# A nanobody against a DUF7832 domain

The target is a DUF7832 domain-containing protein from Neisseriaceae, and the binder is a nanobody. Residues are numbered sequentially along each chain, not by an antibody scheme.

Target sequence: MHYDHISFHLDNYPQDLAPQQAAHHIGYYYAWAVSQNLHSEAASRLPTFHLLKNGYISGTTFVLSELGGGIDETCFNELGNRFTQYYYEDEDEGYGHFINDYFQALDLDSESGFYRTADAPEIQQKLNIVFQAAFEKWRNSLQ

Starting nanobody: QVQLQESGGGLVQPGGSLRLSCAASGTTRGFLNMGWYRQAPGKERELVASIRLGRPIKYAESVEGRFTISRDNVKNTLYLQMNSLKPEDTAMYYCRDFRTDSWGQGTQVTVSS

A model of the two together, with the target as the first chain:
């Protein structure tokens, strides 16, 4: 079962955008997760994983080319799945901690703007700070 | 901080229709994650319908096919179209912004002959 996939976003998707732009938020999250070693061993064996880990390709590129356009439980290790279930999927609260942080960090005010966000290194750097803060807070609450 | 105000409730006969509105004001960044809840006397508040980005619209089983949630992001307004109303739909109806965990004051819906 996928946490997210580009196909989940097509019902109200801007008609002028390629479907692949629905992967940008997924890619930003996964690239951050890889930077924190929250990825699975299986993911580390994929052909371009080292390019992602070293910053030569974006998370979007990796998610589309190696992960089939989405992320699921097989993409993460045990700690990564626990945080992703809490932060990204967020079934228990019905909120989406990830989506709220994403909108706030990028000053977004619409669904159209959400899908139009570029795939760029400076955005990844900004989001890494936000994701890391959320991860640290969550880990501390596990005491 | 967002402020929510419900309207559109009232007294209606079984089989009738009502359209609830929830106007948002204050600091809002789009109506992405919103929902309608209801609370009947002596019961716990329950989710009726929700709209969330990248997820299917969700309805309580008891209202599916009769109620429709929608929103207008230009007007910052959430709607609940309620058709084929039944006495068991009688409740105080609340809107909620999941992002800020903000609630409105509620609007009463009473379905009675």
């Amino acid at each position: 079962m996928h946490y997210d996939h580009i196909s989940f976003h097509l019902d109200n998707y801007p008609q002028d955008l390629a479907p692949q732009q629905a992967a940008h938020h997924i890619g930003y999250y996964y690239a951050w997760a890889v930077s924190q070693n929250l990825h699975s061993e299986a993911a580390s064996r994929l052909p371009t994983f080292h390019l992602l880990k070293n910053g030569y390709i974006s998370g979007t590129t990796f998610v589309l080319s190696e992960l089939g356009g989405g992320i699921d439980e097989t993409c993460f290790n045990e700690l990564g799945n626990r945080f992703t279930q809490y932060y990204y999927e967020d079934e228990d609260e019905g909120y989406g901690h990830f989506i709220n942080d994403y909108f706030q960090a990028l000053d977004l005010d619409s669904e159209s703007g959400f899908y139009r966000t570029a795939d760029a290194p400076e955005i990844q750097q900004k989001l890494n700070i936000v994701f890391q803060a959320a991860f640290e807070k969550w880990r501390n609450s596990l005491q | 901080q967002v402020q929510l105000q419900e309207s559109g409730g009232g007294l209606v006969q079984p089989g009738g229709s009502l359209r609830l509105s929830c106007a948002a004001s204050g600091t809002t960044r789009g109506f992405l994650n919103m929902g309608w809840y209801r609370q009947a006397p002596g019961k716990e508040r329950e989710l009726v319908a929700s709209i969330r980005l990248g997820r299917p619209i969700k309805y309580a089983e008891s209202v599916e096919g009769r109620f429709t949630i929608s929103r207008d992001n230009v007007k910052n307004t959430l709607y609940l179209q309620m058709n084929s109303l039944k006495p068991e739909d009688t409740a105080m109806y609340y809107c909620r912004d999941f992002r800020t965990d903000s609630w409105g004051q509620g609007t009463q819906v009473t379905v009675s002959s």

All structures here are computed rather than measured, as is every verdict on whether binding rises, falls or holds steady.

In the starting model, Leu32 of CDR1 and Leu53 of CDR2 lie against a largely helical patch formed by target Ile99, Phe103, Glu111, Phe114 and Tyr115. In CDR3, Phe98 and Asp101 meet target Tyr95, and Arg99 rests on target Asn100. Binder Arg29, Arg55 and framework Arg71 form salt bridges with target Asp107, Glu91 and Glu111, respectively. Each mutant is built on, and compared with, the best design so far, called the baseline.

## 1. Arg29Lys, Asn33Gln and Gly54Pro

The Arg29Lys/Asn33Gln/Gly54Pro mutant is predicted to have reduced affinity. It cannot be placed reliably on the target, so its contacts are unknown. In the baseline, Arg29 pairs with target Asp107, Asn33 grazes target Tyr95 and Ile99, and Gly54 lies near target Phe8 and His9. Proline may restrict the CDR2 backbone, but the three effects cannot be separated.

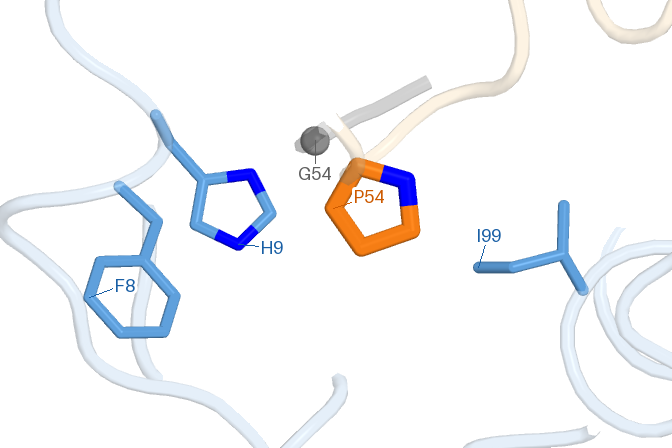
Gly54Pro laid onto the earlier pose near target Phe8, His9 and Ile99, with the old side chain gray, the new one orange and target residues blue. Throughout, dashed lines are the polar contacts of just the one model drawn; the text goes by what most predictions agree on, which may be fewer bonds.

## 2. Leu32Ile and Arg99Phe

Following Leu32Ile and Arg99Phe, the modelled complex is more stable. Ile32 keeps leucine's contacts with target Phe103 and Glu111. In CDR3, Phe99 still meets target Asn100 and now also reaches target Phe103, a plausible gain from pairing aromatic rings. Binder Phe98 adds contact with target Gly94, while Arg29 loses its salt bridge. This mutant becomes the baseline.

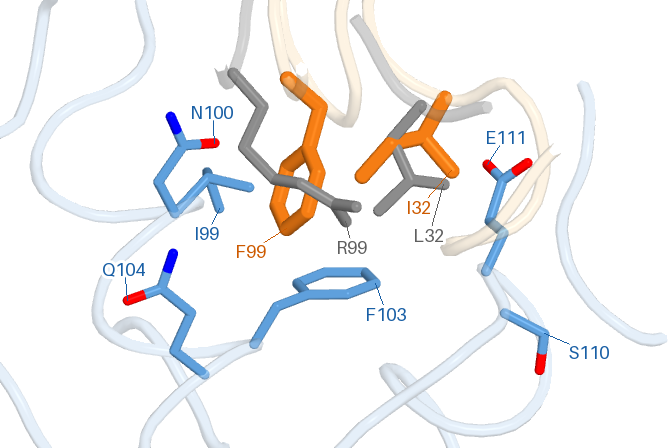
Leu32Ile and Arg99Phe with target Asn100, Phe103 and Glu111.

## 3. Gly30Asn and Ile32Phe

Gly30Asn with Ile32Phe is a neutral change by prediction. Asn30 skims target Asp109, Ser110 and Glu111, where glycine skimmed only Asp109. Phe32 has the same partners as isoleucine, target Phe103 and Glu111, so the added bulk appears to buy nothing. The baseline stays.

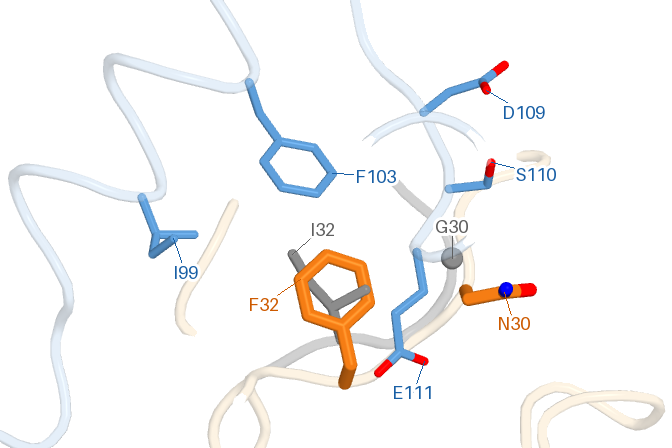
Ile32Phe and Gly30Asn beside target Phe103, Asp109, Ser110 and Glu111.

## 4. Ile32Leu, Asn33Thr and Arg55Lys

Together, Ile32Leu, Asn33Thr and Arg55Lys lower the computed affinity. No dependable binding pose emerges. Leu32 was accommodated at the start, so suspicion falls more on Asn33, near target Ile99 and Asn100, or on Arg55, which hydrogen-bonds to the backbone of target Tyr88 and Glu89. Lysine keeps arginine's charge but has less capacity for hydrogen bonding.

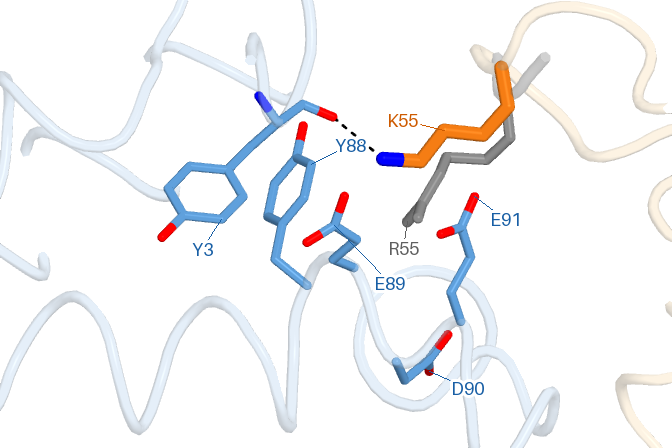
Arg55Lys with target Tyr3 and the stretch from Tyr88 to Glu91.

## 5. Thr28Ser and Gly30Glu

With Thr28Ser and Gly30Glu, the complex is predicted to be more stable. Ser28 brushes target Asp109, where threonine had no lasting contact. Glu30 forms a backbone-to-backbone hydrogen bond with target Asp109, lies against Ser110 and hydrogen-bonds to the backbone of Glu111. These bonds may outweigh repulsion from the nearby carboxylate of target Glu111. Both substitutions are carried forward.

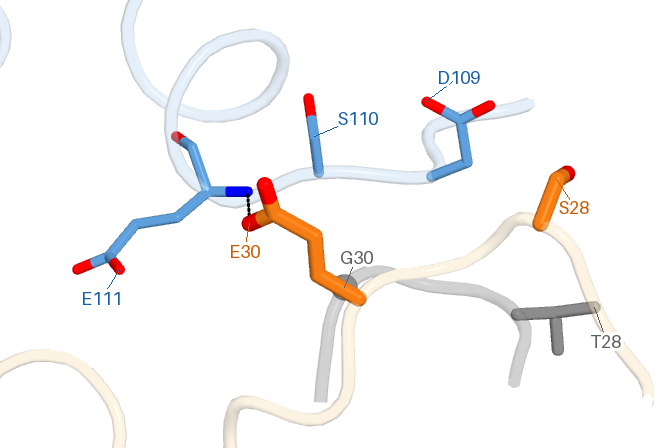
Gly30Glu and Thr28Ser beside target Asp109, Ser110 and Glu111.

## 6. Gly54Trp and Arg55Asn

The Gly54Trp/Arg55Asn pair is a predicted setback. Tryptophan makes broad contact where glycine made little, including with target Phe8, His9, Tyr88 and Phe114. Asn55, however, gives up the hydrogen bond to the backbone of target Tyr3 and the salt bridges to Glu89 and Glu91 that arginine makes in this baseline. Binder Leu53 also leaves target Tyr115. The extra packing apparently fails to repay these losses.

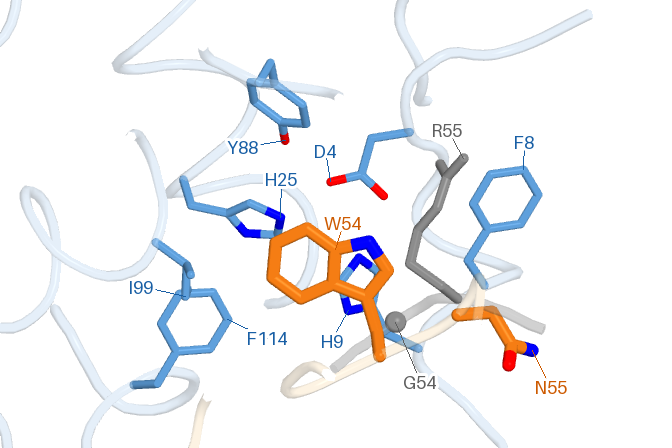
Gly54Trp and Arg55Asn with target Phe8, His9, Tyr88 and Phe114.

## 7. Ser28His and Arg29Asn

The Ser28His/Arg29Asn mutant is expected to bind more weakly. His28, like serine, only grazes target Asp109. Asn29 loses arginine's contact with that residue, and binder Glu30 loses its backbone bond to it. A long, positive side chain at 29 may help hold CDR1 against this acidic loop.

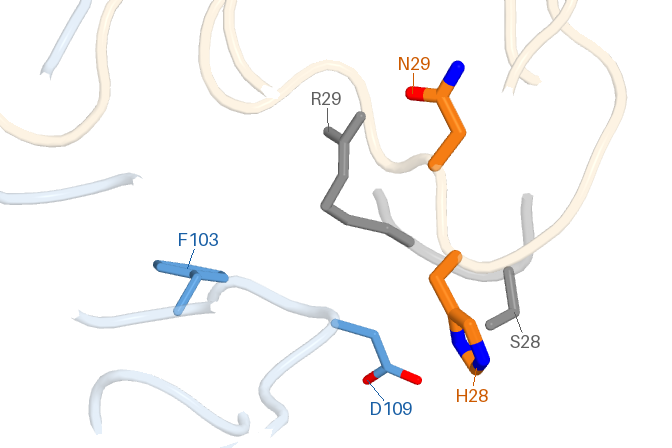
Arg29Asn and Ser28His near target Phe103 and Asp109.

## 8. Arg55Phe and Phe99Tyr

After Arg55Phe and Phe99Tyr, the computed complex is less stable. Phe55 lies against target Tyr88 and Glu89 but cannot replace arginine's hydrogen bond and salt bridges. Tyr99 still touches target Asn100, yet loses the backbone bond to it and the contact with target Phe103. Either substitution could be responsible.

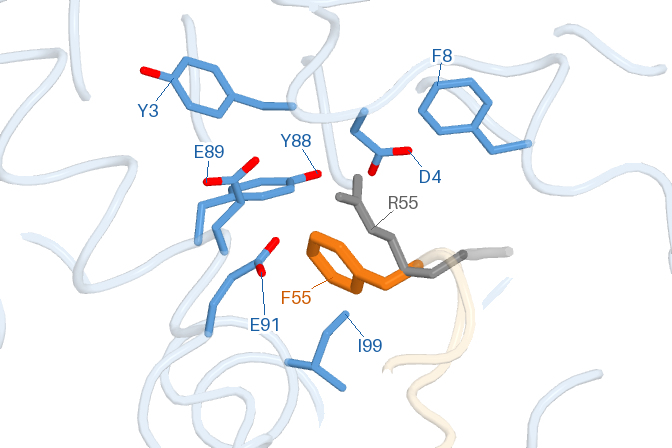
Arg55Phe with target Tyr3, Tyr88, Glu89 and Glu91.

## 9. Arg29Val and Glu30Tyr

Arg29Val with Glu30Tyr is a large setback in the prediction. Val29 no longer reaches target Asp109. Tyr30 merely brushes target Leu108, abandoning glutamate's contacts with Asp109, Ser110 and Glu111. The release of both neighbours from this target loop probably explains the size of the loss.

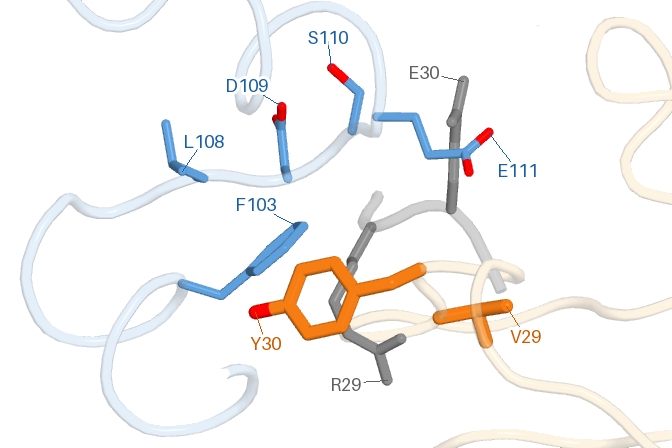
Glu30Tyr and Arg29Val beside target Leu108, Asp109, Ser110 and Glu111.

## 10. Gly54Ser and Phe99Tyr

Gly54Ser and Phe99Tyr together reduce the predicted affinity. Serine adds only glancing contacts, including with target Tyr3 and Tyr88. Tyr99 again loses target Phe103 and the backbone bond to Asn100. The repetition suggests that its hydroxyl fits poorly, although tyrosine is never tested alone.

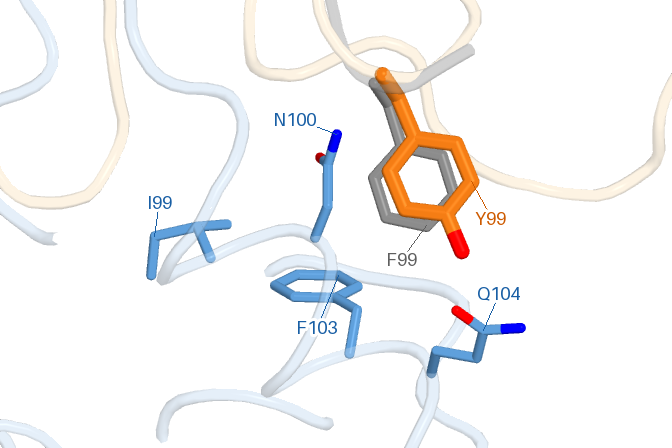
Phe99Tyr with target Ile99, Asn100, Phe103 and Gln104.

## 11. Leu53Ile, Ile57Asp and Phe98Leu

Following Leu53Ile, Ile57Asp and Phe98Leu, the modelled complex is more stable. Ile53 trades target Tyr115 for Phe103 while keeping Glu111 and Phe114. Leu98 rests against target Tyr95 and forms a backbone hydrogen bond to Asn100, whereas phenylalanine had only faint contacts in the baseline. Position 57 has no steady partner before or after.

Binder Asn33 also settles against target Asn100, and Glu30 is no longer close to the like charge of target Glu111. The gain may reflect a better overall fit, and all three substitutions enter the baseline.

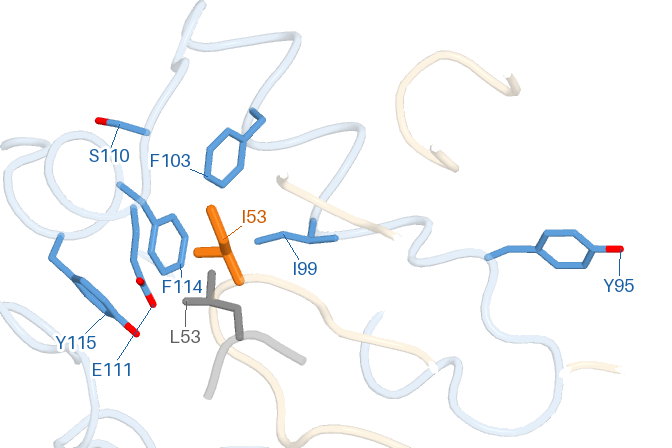
Leu53Ile among target Phe103, Glu111, Phe114 and Tyr115.

## 12. Ile32Trp and Arg55Thr

The Ile32Trp/Arg55Thr pair is a computed setback. Trp32 adds target Ile99 to its contact with Phe103, but binder Phe99 loses Phe103 and Asn33 loses its packing against target Asn100, perhaps through crowding. Thr55 drops arginine's hydrogen bond to the backbone of target Tyr3.

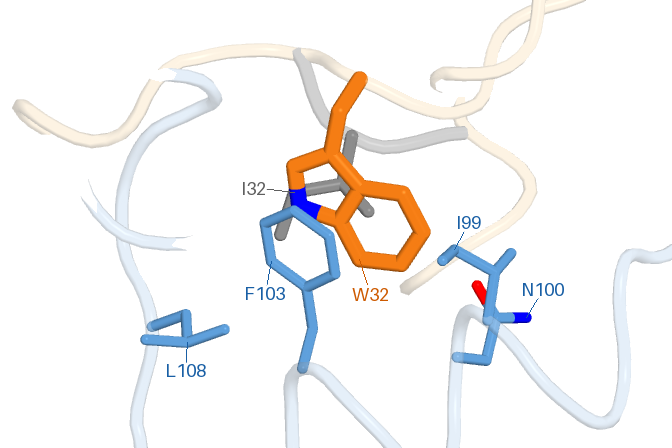
Ile32Trp with target Ile99, Asn100 and Phe103.

## 13. Arg52Lys and Phe99Gln

The Arg52Lys/Phe99Gln mutant has a much lower predicted affinity. In CDR2, Lys52 gains a salt bridge with target Asp90, which arginine only skimmed. Gln99, though, retains just a trace of phenylalanine's contact with target Asn100, Phe103 and Gln104. Binder Asn33 also loses its hydrogen bonds to target Asn100 and the Tyr95 backbone. The new ion pair seems a poor exchange for this cluster.

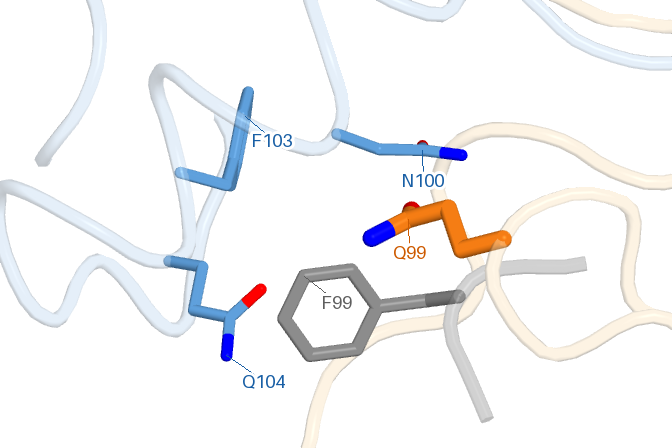
Phe99Gln with target Asn100, Phe103 and Gln104.

## 14. Ile53Leu and Phe99Pro

With Ile53Leu and Phe99Pro, the modelled complex is far less stable. Leu53 adds target Ile99 and Tyr115 to its partners, but Pro99 has no lasting contact, the pose shifts and binder Asn33 again loses its hydrogen bonds. Since earlier baselines carried Leu53, the likelier cause is proline, which removes the aromatic ring and constrains CDR3.

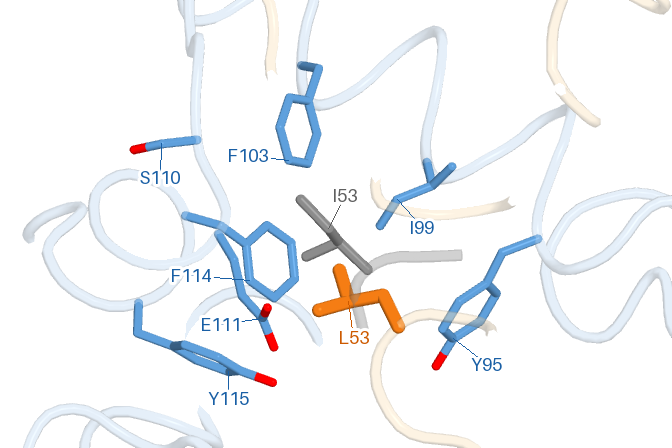
Ile53Leu among target Ile99, Phe103, Phe114 and Tyr115.

## 15. Arg29Gln and Arg52Gly

Arg29Gln with Arg52Gly is a predicted setback. Gln29 keeps the contact with target Asp109, and Gly52 gives up only light contacts around target Asp90. Elsewhere, binder Arg55 and Lys58 lose hydrogen bonds to the backbone of target Tyr3 and Glu91, respectively. Glycine may loosen CDR2, and removing two positive charges may weaken attraction to this acidic surface.

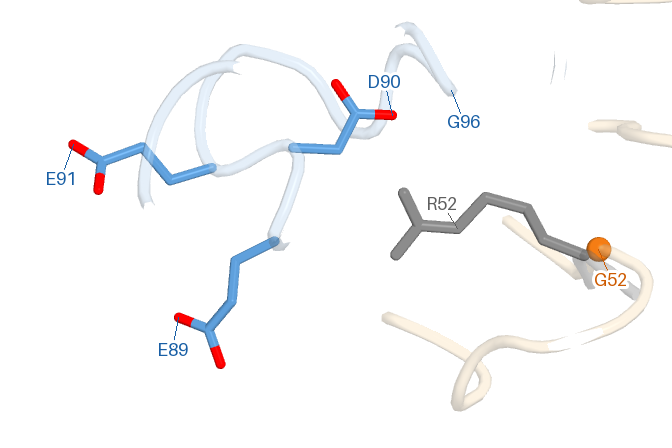
Arg52Gly near target Glu89, Asp90, Glu91 and Gly96.

## 16. Glu30Gln, Arg52Tyr and Phe99Leu

The Glu30Gln/Arg52Tyr/Phe99Leu mutant lowers the computed affinity. Gln30 preserves glutamate's contacts, suggesting that they do not need the charge. Tyr52 replaces arginine's light contacts with packing against target Gly94. Leu99 touches target Ile99 and Asn100 but misses Phe103 and Gln104, and binder Asn33 loses its hydrogen bonds. Hydrophobicity alone may not suffice at binder position 99.

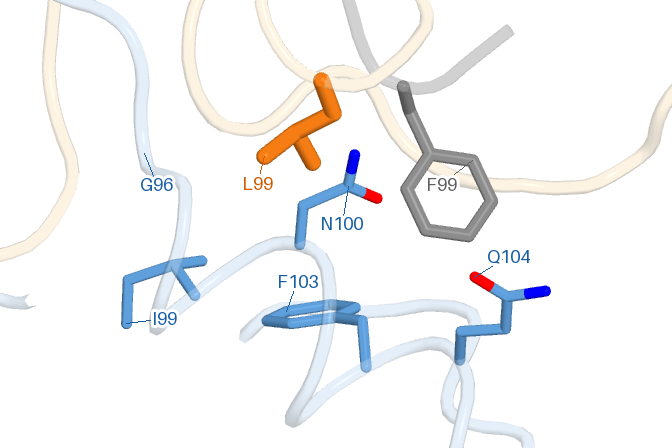
Phe99Leu with target Ile99, Asn100, Phe103 and Gln104.

## 17. Arg29Tyr, Asn33Asp and Arg52Tyr

Following Arg29Tyr, Asn33Asp and Arg52Tyr, the complex is predicted to be far less stable. The mutant finds no trustworthy pose, so any explanation is tentative. Aspartate lacks the amide donor with which Asn33 can bond to the backbone of target Tyr95. The mutant also brings a negative charge, and two fewer arginines, to an acidic site.

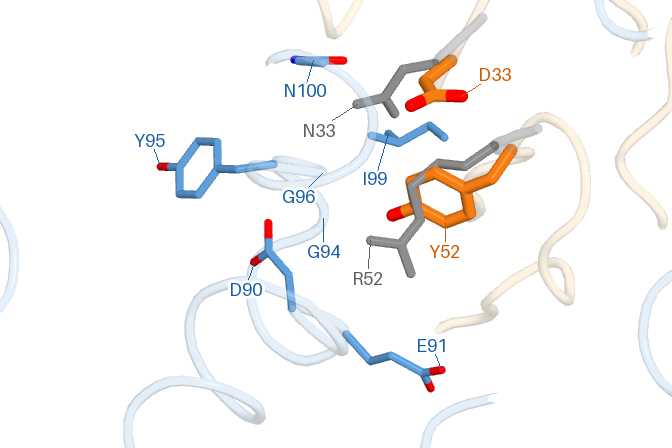
Asn33Asp and Arg52Tyr laid onto the earlier pose near target Asp90, Tyr95 and Asn100.

## What the target wants from a binder

Mutant 11 is the best design, carrying Thr28Ser, Gly30Glu, Leu32Ile, Leu53Ile, Ile57Asp, Phe98Leu and Arg99Phe. It is predicted to bind far better than the start, with moderate confidence in its modelled interface.

Final nanobody: QVQLQESGGGLVQPGGSLRLSCAASGTSREFINMGWYRQAPGKERELVASIRIGRPDKYAESVEGRFTISRDNVKNTLYLQMNSLKPEDTAMYYCRDLFTDSWGQGTQVTVSS

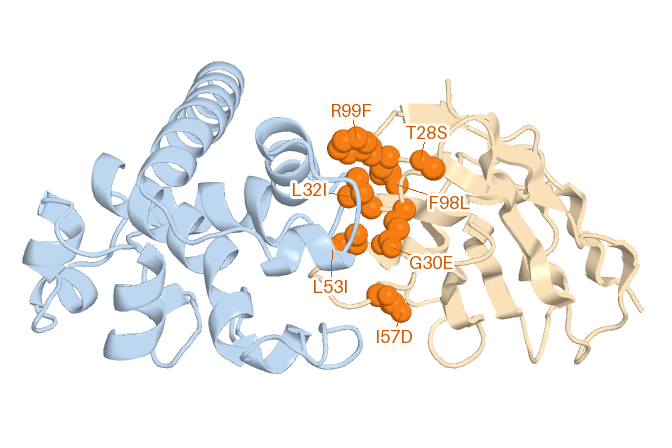
The final complex, with the target pale blue, the binder pale orange and side chains that differ from the start as orange spheres.

The predictions favor a hydrophobic centre in which binder Ile32, Ile53 and Phe99 converge on target Phe103, with Leu98 against target Tyr95. Around it they favor hydrogen bonds: binder Glu30 to the target backbone at Asp109 and Glu111, and Asn33 to target Tyr95 and Asn100. Toward the acidic rim they favor keeping binder Arg29, Arg52, Arg55 and Lys58, along with Arg71, which pairs with target Glu111.

They disfavor replacing binder Phe99, even with tyrosine or leucine, and replacing Asn33, whose mutants all lack a reliable pose. Mutants that enlarge Gly54 or remove a rim arginine also fare worse. Because every substitution is tested in combination, these preferences are inferences from recurring patterns.